# Nanobody design against a Paracoccaceae DUF4174 domain-containing protein

Target, a DUF4174 domain-containing protein from Paracoccaceae: MLRATLIALIAATALPATAQEVLDEYLWQARPIVLFANSPNDPRLVQQLDMLTQAERDLEERDVVIIVDTDDESDLRTEFRPQDFQFLLIGKDGQVQYRRPDPVPVRELVRVIDRMPLRRQEMGRN

Starting nanobody, numbered sequentially along the chain: QVQLVESGGGLVQAGGSLRLSCAASGSSSKIFNIGWYRQAPGKQRELVAVISTDDDPNYADSVEGRSTISSDNAKNTVYLQLSSLKPEDTAVYYCNAISFLPGYNVDIKQYWGQGTQVTVSS

Co-folded model of the target and the binder:
Amino acid sequence: MLRATLIALIAATALPATAQEVLDEYLWQARPIVLFANSPNDPRLVQQLDMLTQAERDLEERDVVIIVDTDDESDLRTEFRPQDFQFLLIGKDGQVQYRRPDPVPVRELVRVIDRMPLRRQEMGRN
Amino acid sequence: QVQLVESGGGLVQAGGSLRLSCAASGSSSKIFNIGWYRQAPGKQRELVAVISTDDDPNYADSVEGRSTISSDNAKNTVYLQLSSLKPEDTAVYYCNAISFLPGYNVDIKQYWGQGTQVTVSS
């Protein structure tokens, strides 16, 4: 009885790892950009997506993947607690490297990524 | 594949109105955000308004609340009604469609029309 109850509590405590489990897929593989918006047609989200689609080669070269989160109860929102539109860049090391409440121009995104230690190492091996 | 064709541009005097149309053709089984952008000479393209398949329009306030976006699903057409036009509204107006599904590793598809010129004389 007590052991079965404890096992159930352990399974319930696995809920806090859900956002981490999703992002763990990208660890050491990619640099996720998480775009938080309250709806799919938020003008800031649409503007950001327009900018990103114009720079596909720059993003591919830097192993960027795009996550769009419009679910107000998602695990990512529980973890990062965005207010409204939010741009979030996560490094390959899983750390939040850049966070802004407005759309980020691709030139600024590239500048931020190219200063990361792992990115400098990737470029030096060329 | 999606094709977008704009119409309804032209020359209009300040204070006038225009209705721009964006006719969409091709596959529409995906969710689309259809919007209007404008670009004046020497300026960056800017968002004016967007409407999605769930019918909630959003405005980037680039026309100071002087625009209304609507759709006619029977005609696969999106409209931008411009009113109280000013010379600074002179631009090429582009219809745009952005298709994606929210989630992880999002694949974004984007389509543009050729543009329609709006010229507002003082």
């Amino acid at each position: 009885m007590l052991r079965a109850t404890l096992i159930a509590l352990i399974a319930a405590t696995a809920l806090p790892a859900t956002a981490q489990e999703v992002l763990d897929e990208y660890l050491w593989q990619a640099r996720p950009i998480v775009l938080f918006a309250n709806s799919p047609n938020d003008p800031r989200l649409v503007q950001q997506l327009d900018m990103l689609t114009q720079a596909e080669r720059d993003l591919e070269e830097r192993d960027v993947v795009i996550i769009v989160d419009t679910d107000d109860e998602s695990d990512l929102r529980t973890e990062f607690r965005p207010q409204d539109f939010q741009f979030l860049l996560i490094g390959k090391d899983g750390q939040v490297q850049y966070r802004r409440p407005d759309p980020v121009p691709v030139r600024e995104l590239v500048r931020v990524i190219d200063r990361m230690p792992l990115r400098r190492q990737e470029m030096g091996r060329n | 594949q999606v094709q977008l064709v704009e119409s309804g541009g032209g020359l209009v005097q300040a204070g006038g109105s225009l209705r721009l149309s964006c006719a969409a053709s091709g596959s529409s089984s995906k969710i689309f955000n259809i919007g209007w952008y404008r670009q004046a000479p020497g300026k960056q393209r800017e968002l004016v308004a967007v409407i999605s398949t769930d019918d909630d329009p959003n405005y980037a306030d680039s026309v100071e609340g002087r625009s209304t976006i609507s759709s006619d699903n029977a005609k696969n057409t999106v409209y931008l009604q411009l009113s109280s036009l000013k010379p600074e509204d002179t631009a090429v107006y582009y219809c745009n469609a952005i298709s994606f599904l929210p989630g992880y590793n999002v694949d974004i598809k984007q389509y543009w029309g050729q543009g329609t010129q709006v010229t507002v004389s003082s």

Every structure and outcome below was predicted by computer, and none was measured in a laboratory.

## 1. Phe32Leu/Val106Phe

Phe32Leu/Val106Phe was predicted to diminish binding greatly relative to the starting design, and no reliable complex emerged. Phe32 in CDR1 had made no consistent contact. Val106 in CDR3 had formed a backbone hydrogen bond with target Ile66 and lain against target Ile66, Ile67 and Val68. Valine suits such strand-like pairing, which a bulky ring may have disturbed.

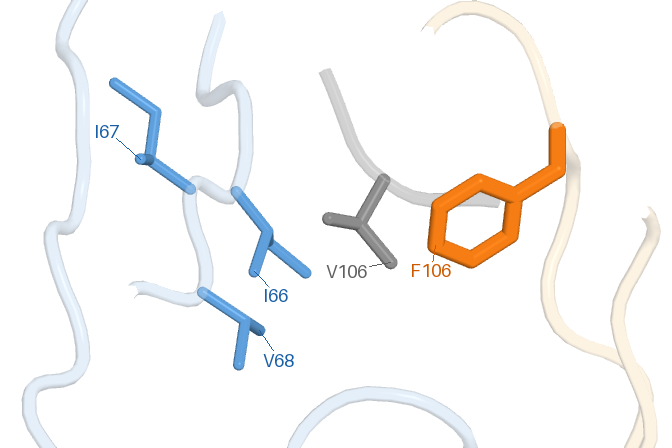
Val106Phe overlaid on the earlier pose beside target Ile66, Ile67 and Val68, with the old side chain gray, the new one orange and target residues blue. These views use one predicted model apiece and draw its polar contacts as dashes; the text counts only contacts that most of the models share.

## 2. Ser52Asn/Phe100Ile

Ser52Asn/Phe100Ile also fell far behind the starting design, with no dependable pose. Ser52 in CDR2 had rested against target Asn41, while Phe100 in CDR3 had spanned target Pro40, Leu49 and Val68. Isoleucine may have been too short to cover that hydrophobic patch, or asparagine too large for its site.

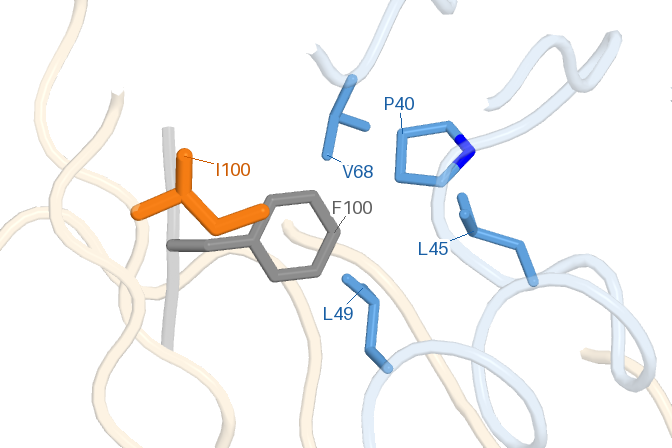
Phe100Ile near target Pro40, Leu45, Leu49 and Val68.

## 3. Ser52Ala/Ile98Met

Ser52Ala/Ile98Met was predicted to bind much more tightly and became the working design. Ala52 kept the contact with target Asn41. In CDR3, Ile98 had reached only target Leu49, whereas the longer, flexible methionine also met Val46 and Asp50 on the same helix. This wider coverage plausibly outweighed Phe100 losing target Val68, although the alanine may also have contributed.

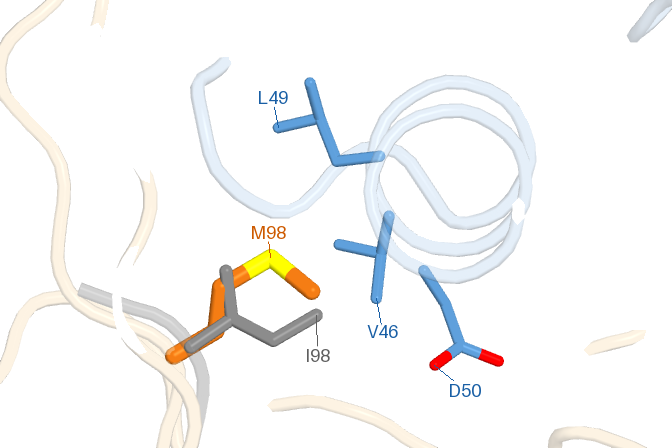
Ile98Met beside target Val46, Leu49 and Asp50.

## 4. Met98Phe/Asn105Arg

Met98Phe/Asn105Arg ranked far below the working design. Phe98 stayed on the target helix, exchanging Val46 for Thr53. Asn105 in CDR3 had made a backbone hydrogen bond with target Ile66, but Arg105 only grazed that strand. Arginine offers the same backbone groups, so its long, charged side chain may have pushed the loop out of position.

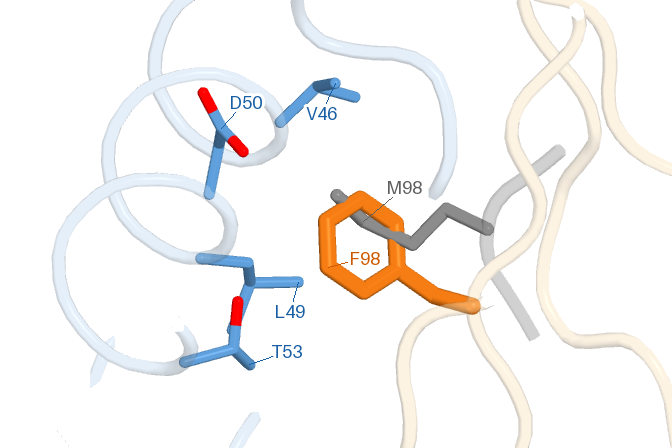
Met98Phe beside target Val46, Leu49, Asp50 and Thr53.

## 5. Asn105Arg/Val106Phe

Asn105Arg/Val106Phe was expected to be a weaker binder than the working design. Both positions lost their backbone hydrogen bonds to target Ile66. Arg105 merely brushed target Val65, and Phe106 touched Ile66 without reaching Ile67 or Val68, suggesting that CDR3 had partly peeled off the strand.

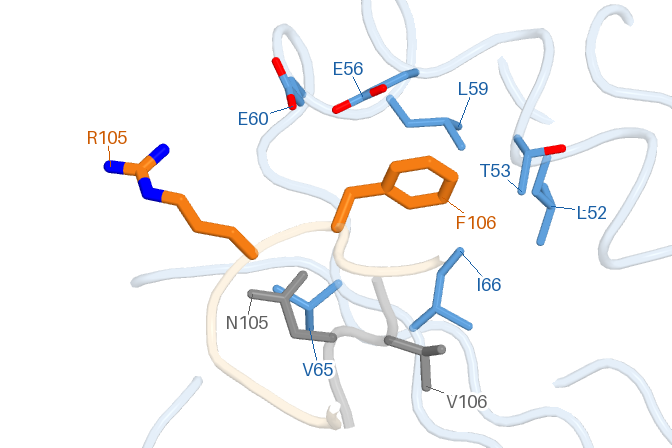
Asn105Arg and Val106Phe near target Thr53, Glu56, Val65 and Ile66, with the old binder overlaid on the new pose.

## 6. Asn58Asp/Val106Phe

Asn58Asp/Val106Phe came out far behind, and the complex could not be placed reliably. Asn58 in CDR2 had hydrogen-bonded to target Asn41 and lain against Pro43. Aspartate removed a hydrogen-bond donor and put a negative charge near target Asp42. That may have been unfavorable, but Val106Phe could have accounted for the loss too.

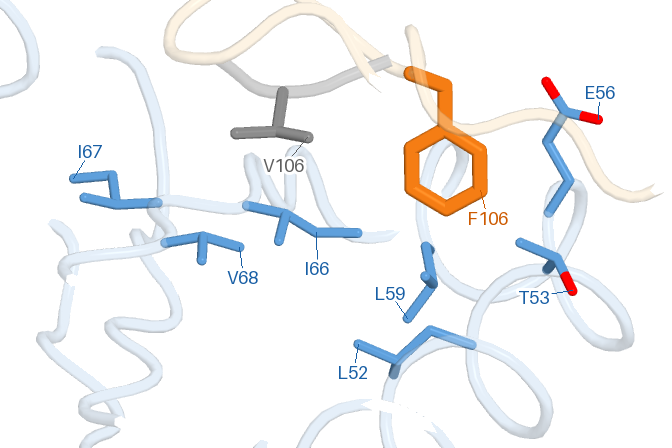
Val106Phe overlaid on the earlier pose near target Ile66, Ile67 and Val68.

## 7. Phe32Leu/Val106Phe

Phe32Leu/Val106Phe, now made in the working design, was predicted to bind much more weakly. Leu32 gained a contact with target Val68, but Phe106 lost the backbone bond and only skimmed target Ile66 and Ile67. Phe100 also left target Pro40 and Leu49, so the disturbance appeared to spread along CDR3.

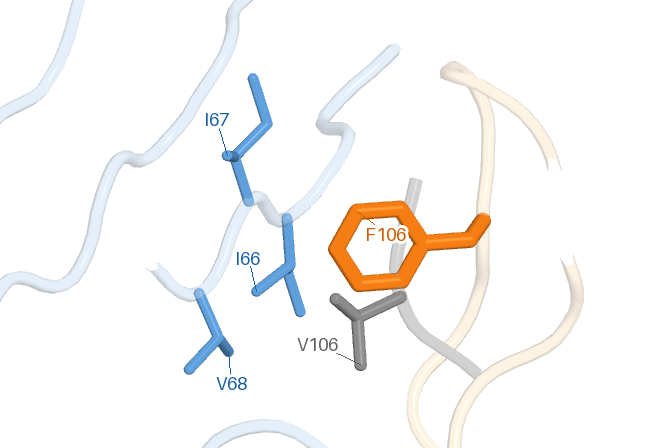
Val106Phe beside target Ile66, Ile67 and Val68.

## 8. Ala52Ser/Asn58Tyr

Ala52Ser/Asn58Tyr left predicted binding essentially unchanged and was not adopted. Tyr58 kept the contact with target Pro43 but gave up the hydrogen bond to Asn41, while Ser52 formed hydrogen bonds to that same residue. The two changes may have offset each other.

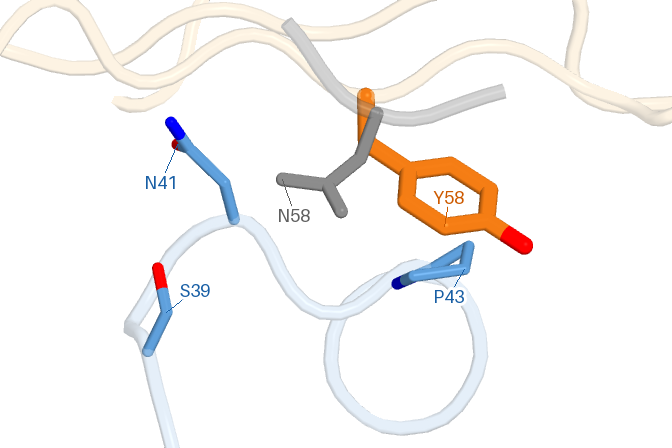
Asn58Tyr near target Ser39, Asn41 and Pro43.

## 9. Ile51Tyr/Gln110His

Ile51Tyr/Gln110His ranked much lower than the working design. Gln110 in CDR3 had hydrogen-bonded to target Asp50 and Thr53. The shorter, stiffer histidine touched both but bonded only to Thr53. Position 51 in CDR2 hardly met the target with either residue. It usually faces the nanobody core, where tyrosine may have fitted poorly, but the contacts alone did not explain so large a drop.

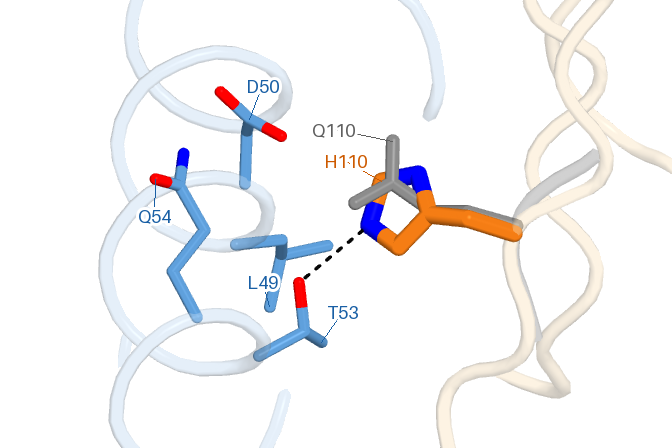
Gln110His near target Leu49, Asp50, Thr53 and Gln54.

## 10. Asn33Asp/Val106Ala

Asn33Asp/Val106Ala was expected to be a far weaker binder and gave no trustworthy pose. Asn33 in CDR1 had donated a hydrogen bond to the backbone carbonyl of target Pro40, which a charged aspartate side chain cannot do. Alanine also offered less hydrophobic surface to the target strand.

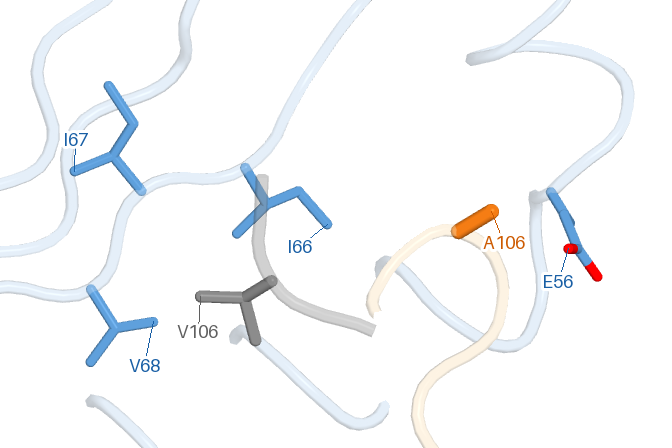
Val106Ala overlaid on the earlier pose near target Ile66, Ile67 and Val68.

## 11. Asp55Asn/Val106Ala

Asp55Asn/Val106Ala came out behind in the prediction. Position 55 in CDR2 lost only a marginal contact with target Asn41. Ala106 preserved the backbone bond to target Ile66 but no longer packed against that residue, and Tyr104 lost target Leu76. The milder outcome suggested that Asn33Asp had added to the loss in step 10.

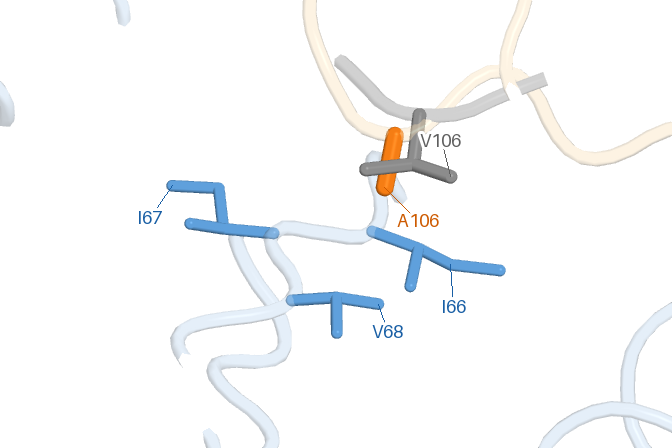
Val106Ala beside target Ile66, Ile67 and Val68.

## 12. Pro57Ala/Met98Phe

Pro57Ala/Met98Phe was predicted to boost binding and became the working design. Ala57 in CDR2 made only a glancing contact with target Asn41, though removing proline may have let the loop relax. Phe98 lay against target Leu49 and Asp50, releasing Val46, and binder Arg45 lost a salt bridge to target Asp50.

Meanwhile, Phe32 settled against target Leu45 and Leu49, and Ala52 moved from target Asn41 to Pro40. This hydrophobic repacking may explain the gain, which could not be assigned to either mutation alone. The result also pointed to Asn105Arg as the likelier problem in step 4.

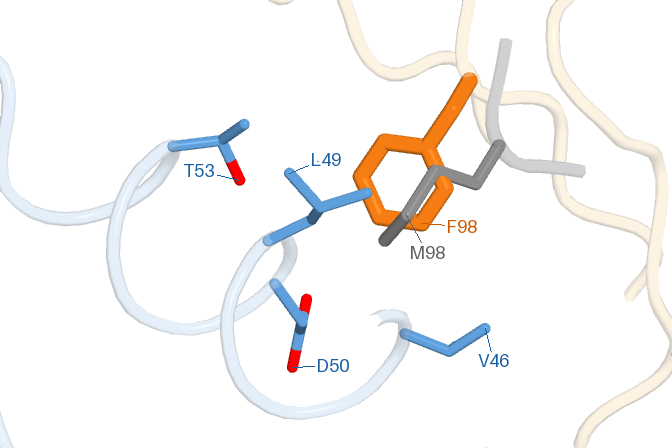
Met98Phe near target Val46, Leu49, Asp50 and Thr53.

## 13. Phe100Leu/Asn105Arg

Phe100Leu/Asn105Arg ranked far below the new working design, and the pose shifted. Leu100 kept target Val68 but lost Leu49, consistent with a need for the ring's reach. Arg105 retained target Val65 without the backbone bond to Ile66. Pro102 and Tyr104 also lost hydrophobic contacts.

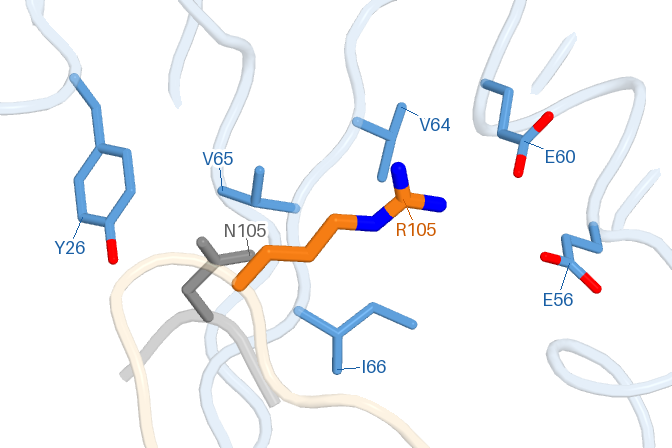
Asn105Arg near target Tyr26, Glu60, Val65 and Ile66.

## 14. Asp55Gly/Asn105Arg

Asp55Gly/Asn105Arg was predicted to diminish binding sharply. Position 55 had no stable contact before or after, leaving arginine the more likely cause. The backbone bond to target Ile66 disappeared again, Pro102 left target Val68, and Tyr104 left target Val22 and Ile67.

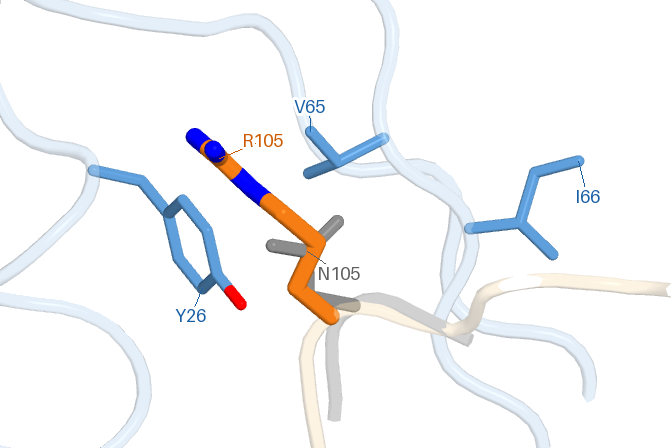
Asn105Arg beside target Tyr26, Val65 and Ile66.

## 15. Phe32Leu/Asn58Asp

Phe32Leu/Asn58Asp was predicted to bind far more weakly, in an altered pose. In the working design, Phe32 covered target Pro40, Leu45, Leu49 and Thr70, but the smaller leucine reached only Pro40. Asp58 hydrogen-bonded to target Asn41, while binder Asp56 lost its own bond there. Phe100 also came off target Leu49, so thinner hydrophobic packing probably contributed.

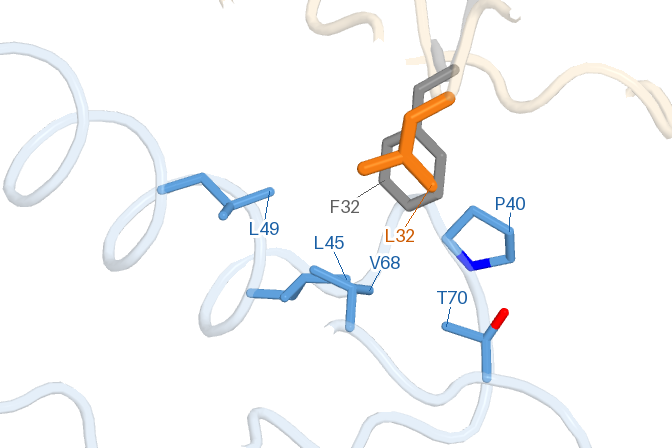
Phe32Leu near target Pro40, Leu45, Leu49, Val68 and Thr70.

## 16. Val106Phe/Ile108Val

Val106Phe/Ile108Val came out far behind the working design. Ile108 in CDR3 had bridged target Leu49 and Thr53 on the helix and Ile66 on the strand, and the shorter valine lost Thr53. Phe106 lost the backbone bond to target Ile66, as did Gly103 its bond to target Val68. Shrinking position 108 apparently did not make room for the ring.

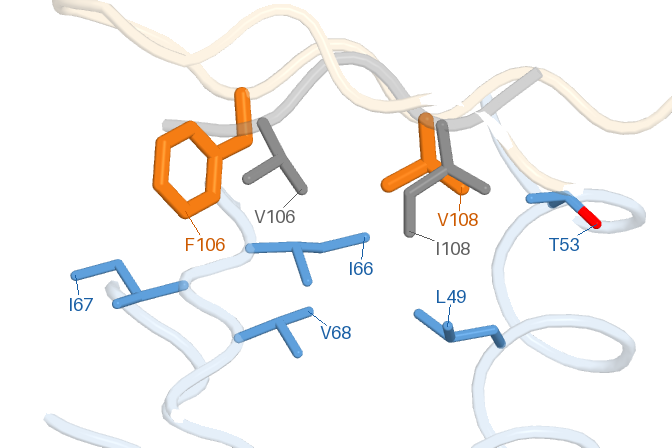
Val106Phe and Ile108Val near target Leu49, Thr53, Ile66, Ile67 and Val68.

## 17. Phe32Leu/Val106Phe

On this background, Phe32Leu/Val106Phe ranked lower than the working design, and the pose changed. Leu32 again reached only target Pro40. Phe106 found a broad site including target Leu52, Thr53, Glu56 and Leu59, and binder Lys109 formed a salt bridge with target Glu56. These gains seemingly did not offset the reduced packing at position 32 and the lost backbone bonds from positions 103 and 106.

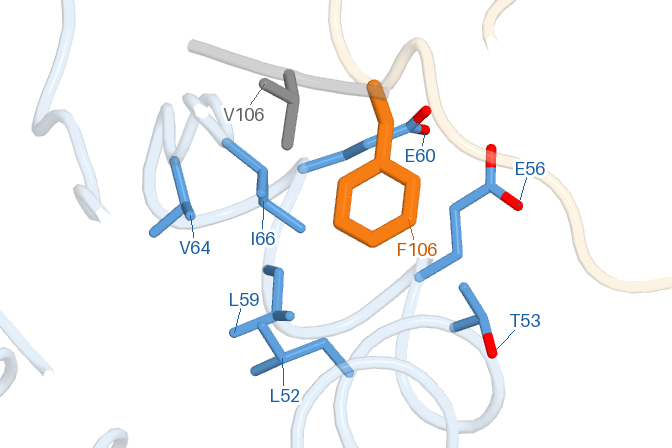
Val106Phe near target Leu52, Thr53, Glu56, Leu59 and Ile66, with the old binder overlaid on the new pose.

## Final design and what the predictions favor

The best design came from step 12 and differed from the start by Ser52Ala/Pro57Ala/Ile98Phe. It was predicted to bind much more tightly than the starting nanobody, with a confidently modelled interface.

Final sequence: QVQLVESGGGLVQAGGSLRLSCAASGSSSKIFNIGWYRQAPGKQRELVAVIATDDDANYADSVEGRSTISSDNAKNTVYLQLSSLKPEDTAVYYCNAFSFLPGYNVDIKQYWGQGTQVTVSS

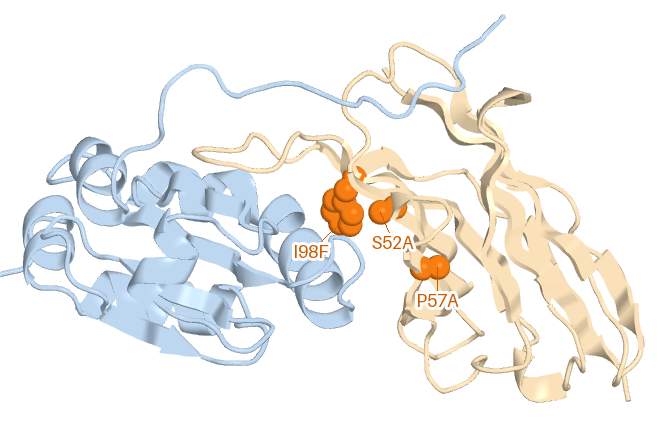
The final complex, with the target pale blue, the binder pale orange and side chains that differ from the start as orange spheres.

Because mutations were always made in pairs, preferences at single positions remain inferences. The most consistent was for backbone pairing between CDR3 and the target strand, with Gly103 bonded to target Val68, and Asn105 and Val106 to target Ile66. Pro102 and Tyr104 packed alongside. The predictions favor asparagine at 105 and a compact, branched valine at 106.

The hydrophobic surface around target Leu49 favors large nonpolar side chains: phenylalanine at binder positions 32 and 100, methionine or phenylalanine at 98, and isoleucine at 108. At the polar edges, the predictions favor a donor such as Asn33 for the backbone of target Pro40, a hydrogen-bonding partner such as Asp56 for target Asn41, and Gln110 for target Asp50 and Thr53. Binder position 52 suits a small residue, alanine or serine.

The changes to avoid are arginine at 105, phenylalanine or alanine at 106, smaller aliphatic residues at 32 or 100, and aspartate at 33 or 58, since every variant carrying one ranked lower. Above all, the predictions favor adding hydrophobic contact while keeping the backbone pairing intact.